# An antibody Fv against an Enterobacterales repressor

The surface covered by the binder was a patch of helices and adjoining loops on a repressor from Enterobacterales, where aromatic and aliphatic side chains lay among polar ones. All structures and binding effects described here came from models, and none was observed in an experiment.

Target sequence, possibly a single domain of the repressor: MYKEDAIKFFGSKSKLAAAANVSRPSVTRWGKIIPKLRAMELAALTNGALQYEAGLYAAQDNGGTEEELNHENQSSD

Starting Fv: VH: DVQLVESGGGLVQPGGSLRLSCTVSGITITDKFITWVRQAPGKGLEYIGYIYSPRNQYYADSVKGRFTISKDTSKNTVYLQMNSLRAEDTAVYYCARQLPSEFGFDLWGQGTLVTVSS VL: DIQMTQSPSTLSASVGDRVTITCQSSQNLNRISLLSWYQQKPGKAPKLLIYWADELESGVPSRFSGSGSGTEFTLTISSLQPDDFATYYCAGVSPGLKYTFGQGTKLEIK

Co-folded model of the target and the binder:
């Protein structure tokens, strides 16, 4: 889930932060890709209108943390 | 300005079928949530469901399996196909736009009356 | 499924009164309190007043306000005007964009 798409969907960083149950500074600190847990919660909240794309989180296959997902367009494989 | 206009309401017998239309002007519906809400005479509002895309839609349990929502972007129109109609489906049927940023229905059509009776 | 219960079912009040309508959900709606309030006059479609429990929709008079979180929400009209006699509905949102309306509150002139 790209942060830019989620901001556009909710209309602002503040509304995205509220929907994700985080502070607005937390949203600002996120990279281009929303952390996996929050992305899964936002996908469920929006019934998949905001997509959780597992390929964007491939680094998690090694037991990494959400912080390892803070990178540019690396839905690697 | 943006407008939603329902049509296709009327009298139908129990067990029958009816298709309602929601024609939208002023915006394209390709990336919009369009929702159906009904109101039985003298009763409150009842959420039916929505369509965003062919793979992103929802139906309330009261209509699931009997009602189908579809979107024709070439006609900028959303349809509500109602099958196996019952007397309790008698209501005014509204279509509405749901704004994702508000999680609310900010624009409504005028409604169309469906009466299920002999 | 989540049920939304409004109280009172009917409220009689005079112009200038402060009125409060409550909406209670059977479970917590969402951590961000996705609740909206609607006004409906006879023969007309509903009109959105409040979203996210306390945000005023554009063009709605400032005498309307919303509050609450979790399971209990209120709509307040600070000074009732003749145009405010109508039926009011809350609508709660569950995960998966599942909306549930309250049964409505009819606000009548005393």
């Amino acid at each position: 889930m790209y942060k830019e798409d989620a901001i556009k969907f909710f209309g602002s960083k503040s509304k995205l932060a509220a929907a994700a149950n985080v502070s607005r500074p937390s949203v600002t600190r996120w990279g281009k890709i929303i952390p996996k847990l929050r992305a899964m919660e936002l996908a469920a909240l929006t019934n998949g209108a905001l997509q959780y794309e597992a390929g964007l989180y491939a680094a998690q296959d090694n037991g990494g943390t959400e912080e390892e997902l803070n990178h540019e367009n690396q839905s690697s494989d | 300005d943006v407008q939603l206009v329902e049509s296709g309401g009327g009298l139908v017998q129990p067990g029958g079928s009816l298709r309602l239309s929601c024609t939208v002007s002023g915006i394209t519906i390709t990336d919009k949530f369009i929702t159906w809400v009904r109101q039985a005479p003298g009763k409150g509002l009842e959420y039916i469901g929505y369509i965003y895309s062919p793979r992103n839609q929802y139906y309330a349990d009261s209509v699931k399996g009997r009602f189908t929502i579809s979107k024709d972007t070439s006609k900028n129109t959303v349809y509500l196909q109602m099958n196996s109609l019952r007397a309790e489906d008698t209501a005014v049927y509204y279509c509405a736009r749901q704004l994702p940023s508000e999680f609310g229905f900010d624009l409504w059509g005028q409604g169309t009356l469906v009466t299920v009776s002999s | 499924d989540i049920q939304m219960t409004q109280s009172p079912s009917t409220l009689s009040a005079s112009v200038g009164d402060r009125v409060t309508i409550t909406c209670q959900s059977s479970q917590n709606l969402n951590r961000i309190s996705l609740l909206s309030w609607y006004q409906q006059k006879p023969g007309k479609a509903p009109k959105l007043l409040i979203y996210w429990a306390d945000e005023l929709e554009s063009g709605v008079p400032s005498r309307f306000s919303g509050s609450g979180s979790g399971t209990e929400f209120t709509l307040t009209i600070s000074s009732l005007q003749p145009d405010d006699f109508a039926t009011y509905y809350c609508a709660g949102v569950s995960p998966g964009l599942k909306y549930t309306f309250g049964q409505g509150t009819k606000l009548e002139i005393k």

Binder residues are marked VH or VL and numbered sequentially along each chain, without an antibody numbering scheme. Each variant was compared with the parent sequence, the best design up to that point.

## 1. VH Y50N/VL N30S

The VH Y50N/VL N30S variant was predicted to bind less strongly than the parent sequence. In CDR-H2, VH Tyr50 had formed a hydrogen bond with Asn47 in a target loop, which the shorter asparagine probably could not reach. VL Ser30 also gave up a marginal contact with target Leu45.

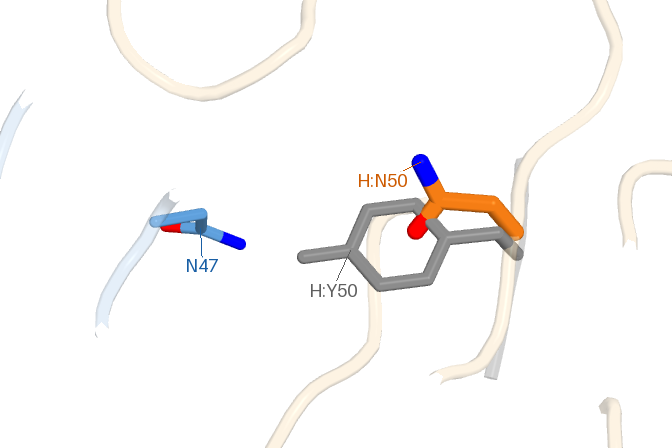
VH Y50N beside target Asn47, with the old side chain gray, the new one orange and the target blue. In every panel, a dashed line is a polar contact in that particular model; some don't hold up in repeat predictions, and the text doesn't count them.

## 2. VH Y50K/VL N30M

Following VH Y50K/VL N30M, predicted binding was far worse. The same two positions now held long, flexible side chains, and the complex could not be modelled reliably. Lysine can donate hydrogen bonds, but it may have been a poor substitute for a hydroxyl held toward target Asn47 by a rigid ring.

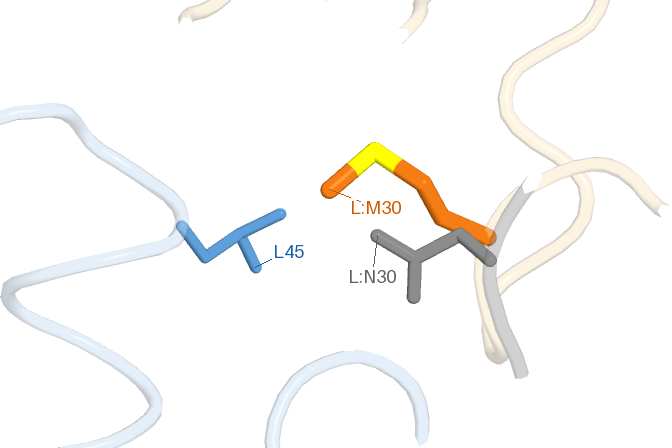
VL N30M with target Leu45.

## 3. VL I32W/L97N

The VL I32W/L97N variant was judged a weaker binder by the model. VL Ile32 had rested against target Ala18 and Ala19, and VL Leu97 against target Thr46 and Asn47. The new arrangement was uncertain, so crowding by tryptophan and loss of the leucine's nonpolar surface were only possible explanations.

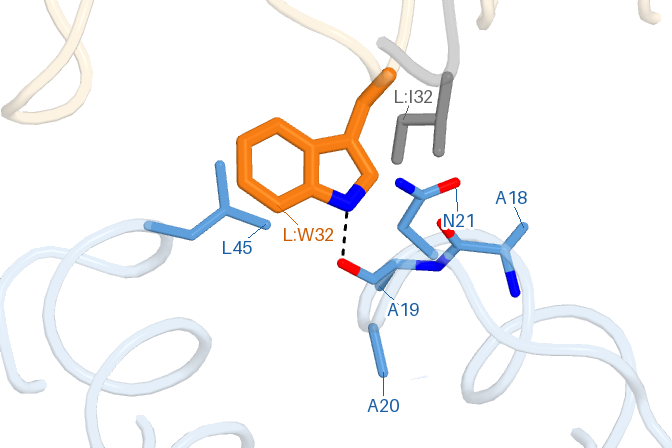
VL I32W with target Ala18, Ala19, Asn21 and Leu45.

## 4. VH F33T/N56Y/VL R31N

For VH F33T/N56Y/VL R31N, predicted affinity declined. VH Phe33 had bridged target Phe9 and Ala49, VH Asn56 had hydrogen-bonded to the backbone of target Asn47, and VL Arg31 had lain against target Asn21. With three contacting residues replaced and no dependable model of the complex, the loss could not be assigned.

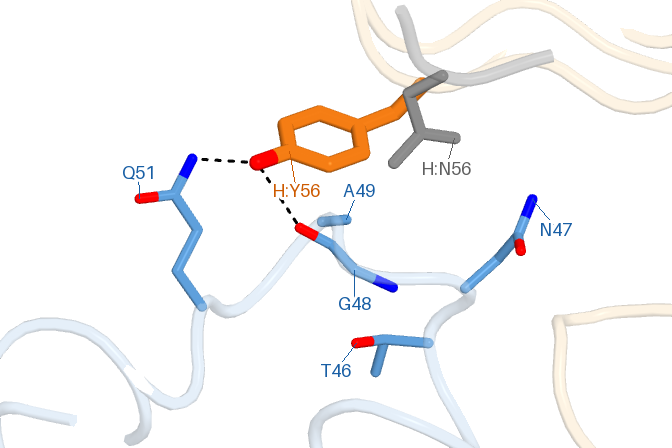
VH N56Y with target Thr46 through Ala49 and Gln51.

## 5. VH S101P/VL N30L

VH S101P/VL N30L weakened predicted binding. VH Ser101 had only brushed target Phe9, Phe10 and Lys15, and VL Asn30 had grazed target Leu45. Proline might have distorted CDR-H3, but the variant's position on the target was too uncertain to tell.

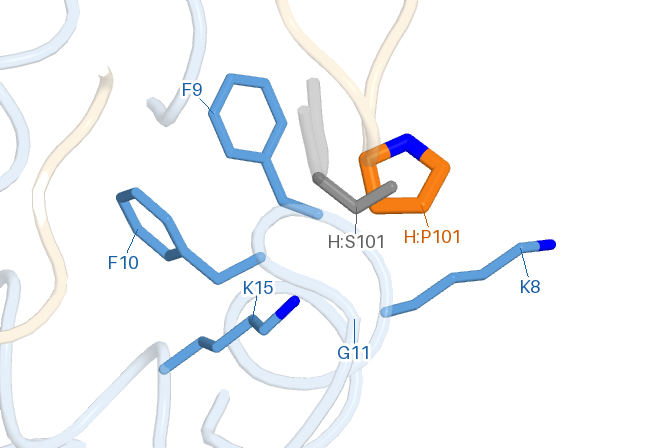
VH S101P with target Phe9, Phe10 and Lys15.

## 6. VH N56V/VL G96P

The VH N56V/VL G96P variant was predicted to bind more strongly than the parent sequence. VH Val56 traded a hydrogen bond for close contact with target Asn47 and Ala49, while the backbone of neighboring VH Gln57 gained a bond to Asn47. In CDR-L3, VL Pro96 gave up the glycine's backbone bond to target Ala44 and settled against Asn47.

VL Leu97 left target Asn47 and formed a backbone bond with target Leu45, which VL Pro95 now also touched. Both loops thus seemed to fit more closely, with new hydrogen bonds offsetting those lost. Both edits were carried forward.

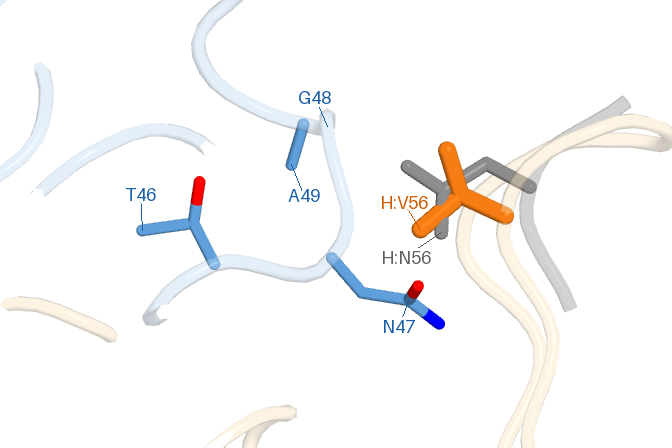
VH N56V with target Thr46, Asn47, Gly48 and Ala49.

## 7. VH F103L/VL I32N

Following VH F103L/VL I32N, the target was expected to be bound better. Yet VH Leu103 lost the phenylalanine's contacts with target Phe10 and Leu45, and VL Asn32 lost the isoleucine's contact with target Ala18. VL Leu97 did gain contact with Leu45, but this hardly explained the improvement. The pair entered the parent sequence.

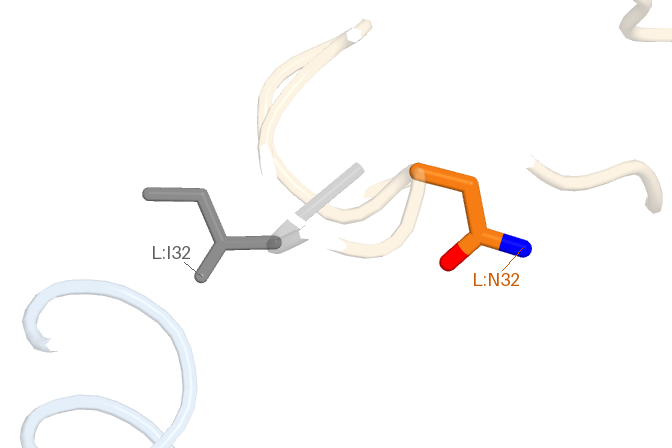
VL I32N, with the old binder laid onto the new pose and no target residue near enough to be drawn.

## 8. VH Q98L/VL N30G/S33G

The model judged VH Q98L/VL N30G/S33G a stronger binder. VH position 98 and VL position 33 made no lasting target contact before or after, and VL position 30 still only skimmed target Asn21. VL Asn32, however, came to rest on target Ala18, perhaps because the glycines let CDR-L1 adjust. All three edits were kept.

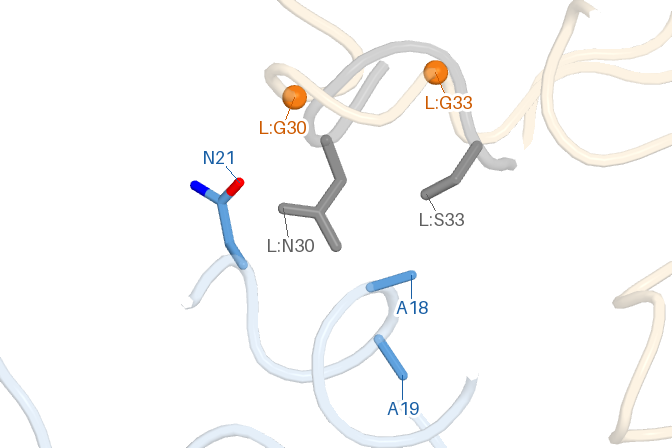
VL N30G/S33G with target Ala18, Ala19 and Asn21.

## 9. VH Y52V/VL W52V

For VH Y52V/VL W52V, predicted affinity fell sharply. VH Tyr52 had covered target Ala49, and VL Trp52 had spread across Lys15, Ala18 and Ala19 on a target helix. Neither valine held these contacts, presumably because a small branched side chain could not span the same surface. VH Val56 also lost target Asn47, and the salt bridge from VL Glu55 to target Lys15 broke.

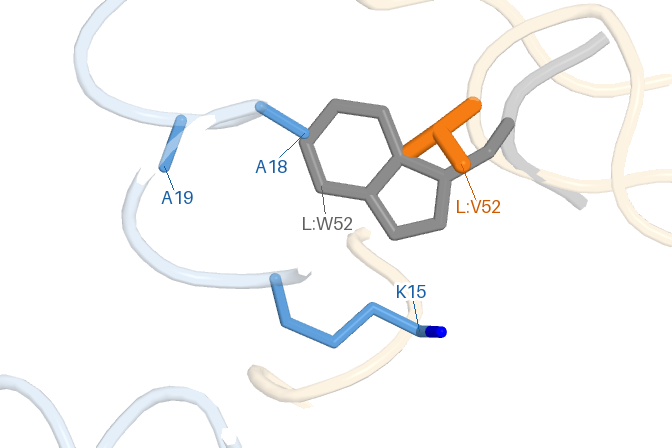
VL W52V with target Lys15, Ala18 and Ala19.

## 10. VH L103F/VL N32K/P95Y

VH L103F/VL N32K/P95Y reduced predicted binding. The restored VH Phe103 met target Phe10, Ala19 and Leu45, VL Lys32 kept contact with target Ala18, and VL Tyr95 reached target Ala44 as well as Leu45. The added contacts did not explain the decline. As in variant 7, the design with phenylalanine at VH 103 fared worse, though other edits accompanied both comparisons.

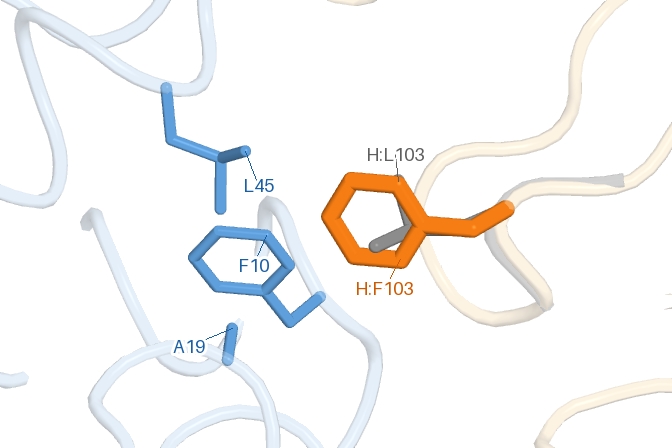
VH L103F with target Phe10, Ala19 and Leu45.

## 11. VL S94D/P96I

The VL S94D/P96I variant was computed to bind less strongly than the parent sequence. VL Ile96 touched target Asn47 as proline had, while VL Asp94 lost the serine's faint contact with target Leu45. A charge near that nonpolar residue, or bulk at VL 96, might have been unfavorable.

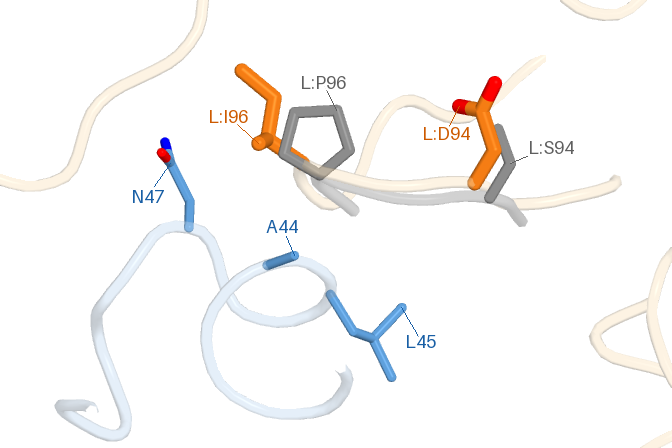
VL S94D/P96I with target Ala44, Leu45 and Asn47.

## 12. VH Y50F/P100L/VL Y51F

Following VH Y50F/P100L/VL Y51F, modelled binding was much worse. VH Phe50 still lay against target Asn47 but lacked the hydroxyl needed for the hydrogen bond. VH Leu100 retained contact with target Phe9, and framework residue VL Phe51 remained at the fringe of target Lys15. Elsewhere, VL Arg31 lost its side-on contacts with target Asn21 and Val22, and VL Leu97 its nonpolar contact with target Leu45. The missing hydroxyl was a plausible cause, as was a CDR-H3 loosened by the removal of proline.

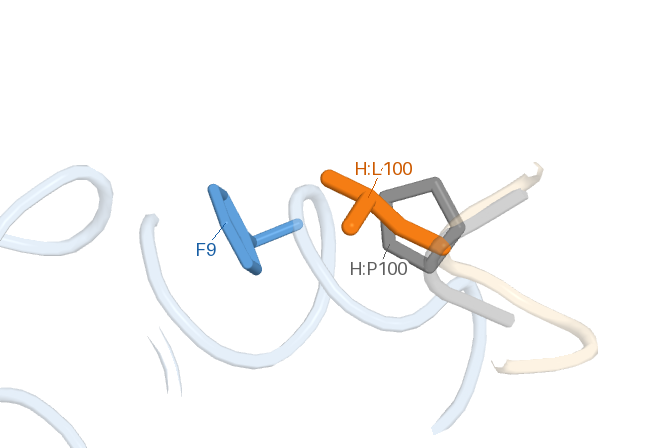
VH P100L with target Phe9.

## 13. VH E102S/VL L34R

The VH E102S/VL L34R variant was judged better in predicted binding. Neither residue at VH 102 held a target contact, and VL Arg34 only grazed target Leu45, which the leucine had not steadily touched. Both edits made the binder more positive, so an electrostatic effect was possible, but the contacts left the gain unexplained. Both were retained.

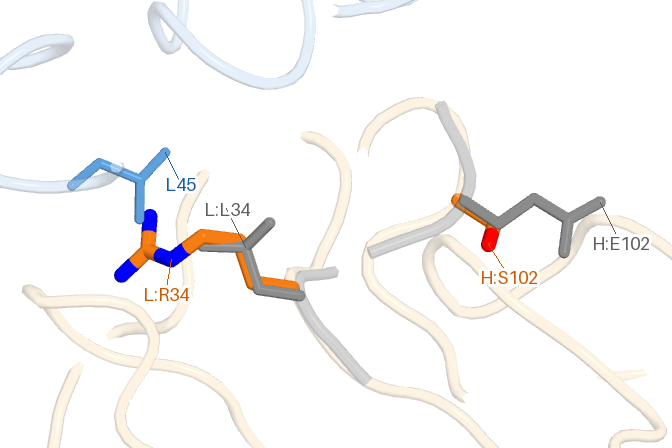
VH E102S/VL L34R with target Leu45.

## 14. VH Y58Q/VL P96G

For VH Y58Q/VL P96G, predicted affinity held about steady. VH position 58 stayed at the edge of target Asn47. VL Gly96 exchanged the proline's contact with Asn47 for backbone hydrogen bonds to target Ala44 and Leu45, while VL Pro95 lost Leu45. CDR-L3 appeared to have two comparable ways of fitting here, and the parent sequence was unchanged.

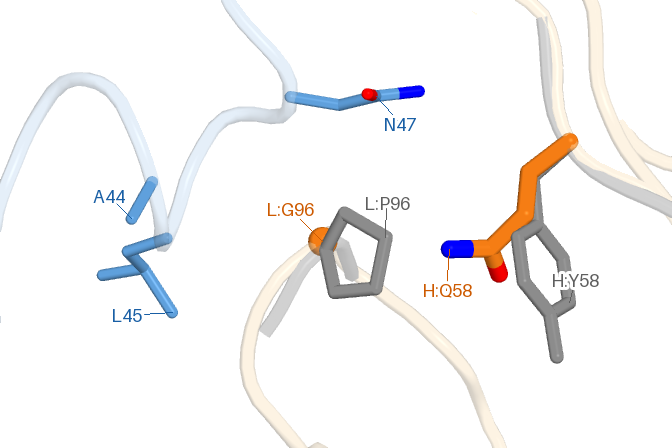
VH Y58Q/VL P96G with target Ala44, Leu45 and Asn47.

## 15. VL G30H/L97Q

VL G30H/L97Q greatly weakened predicted binding. VL Gln97 preserved the backbone bond to target Leu45 and the contact with target Thr46, but lost the leucine's nonpolar fit against Leu45. VL His30 moved against target Asn21, possibly displacing VL Arg31, which lost its hold on Asn21 and Val22. New contacts from VL Arg34 to target Leu45 and the backbone of target Ala19 evidently did not compensate.

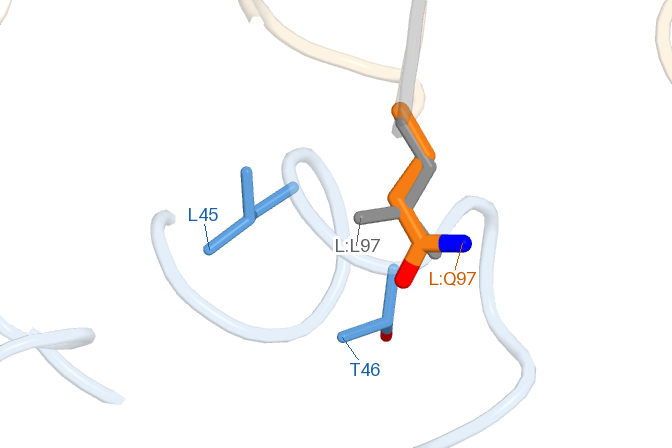
VL L97Q with target Leu45 and Thr46.

## 16. VH Y52Q/S101R

The VH Y52Q/S101R variant was predicted to bind about as strongly as the parent sequence, which was retained. VH Gln52 lost the tyrosine's contact with target Ala49, and VH Arg101 only brushed target Phe9, Phe10 and Lys15. Unless arginine masked a loss, VH Tyr52 was dispensable, which pointed to VL Trp52 as the likelier source of the decline in variant 9.

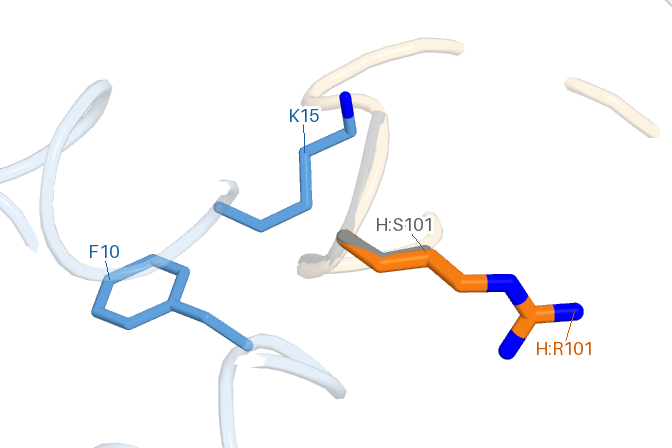
VH S101R with target Phe10 and Lys15.

## 17. VH Y50L/V56Y

Following VH Y50L/V56Y, the target was expected to be bound far less well. VH Leu50 could not form the hydrogen bond to target Asn47. VH Tyr56 left the valine's place against Asn47 and Ala49 to touch target Gly48 and hydrogen-bond to target Gln51, while VL Arg31 lost target Val22. Both edits withdrew from Asn47, and the more distant bond apparently did not replace those contacts.

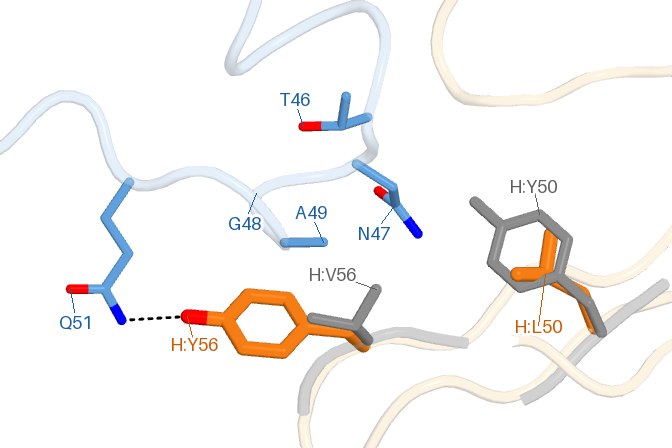
VH Y50L/V56Y with target Thr46 through Ala49 and Gln51.

## The final design

Variant 13 was the best overall, with far better predicted binding than the starting Fv and a confidently modelled interface. It carried VH N56V/Q98L/E102S/F103L and VL N30G/I32N/S33G/L34R/G96P.

Final Fv: VH: DVQLVESGGGLVQPGGSLRLSCTVSGITITDKFITWVRQAPGKGLEYIGYIYSPRVQYYADSVKGRFTISKDTSKNTVYLQMNSLRAEDTAVYYCARLLPSSLGFDLWGQGTLVTVSS VL: DIQMTQSPSTLSASVGDRVTITCQSSQNLGRNGRLSWYQQKPGKAPKLLIYWADELESGVPSRFSGSGSGTEFTLTISSLQPDDFATYYCAGVSPPLKYTFGQGTKLEIK

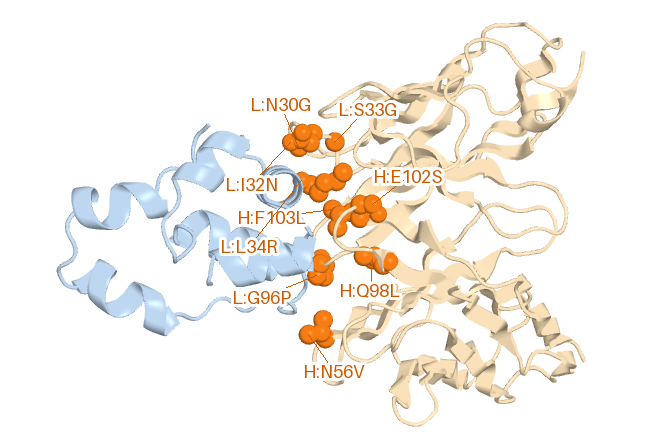
The final complex, with the target pale blue, the binder pale orange and side chains that differ from the start as orange spheres.

## What the target wanted from a binder

The predictions favored a close grip on the target from Leu45 to Ala49, centered on Asn47. Tyrosine suited VH 50, where every variant that replaced it fared worse, and compact valine suited VH 56, beside the backbone bond from VH Gln57. In CDR-L3, the preferred residues were proline at VL 95, proline or glycine at VL 96, and nonpolar leucine at VL 97 against target Leu45 and Thr46.

On the target's helices, the favored designs placed a broad aromatic side chain, VL Trp52, over Lys15, Ala18 and Ala19, with acidic VL Glu55 paired to Lys15. VH Phe33 and Pro100 covered target Phe9, and VL Arg31, next to a glycine at VL 30, held target Asn21 and Val22.

The predictions argued against removing the VH Tyr50 hydroxyl, shrinking VL Trp52, making VL 97 polar, or adding bulk at VH 56 or VL 30. Because edits always came in groups, each preference remained an inference, and extra contacts alone did not reliably improve predicted binding.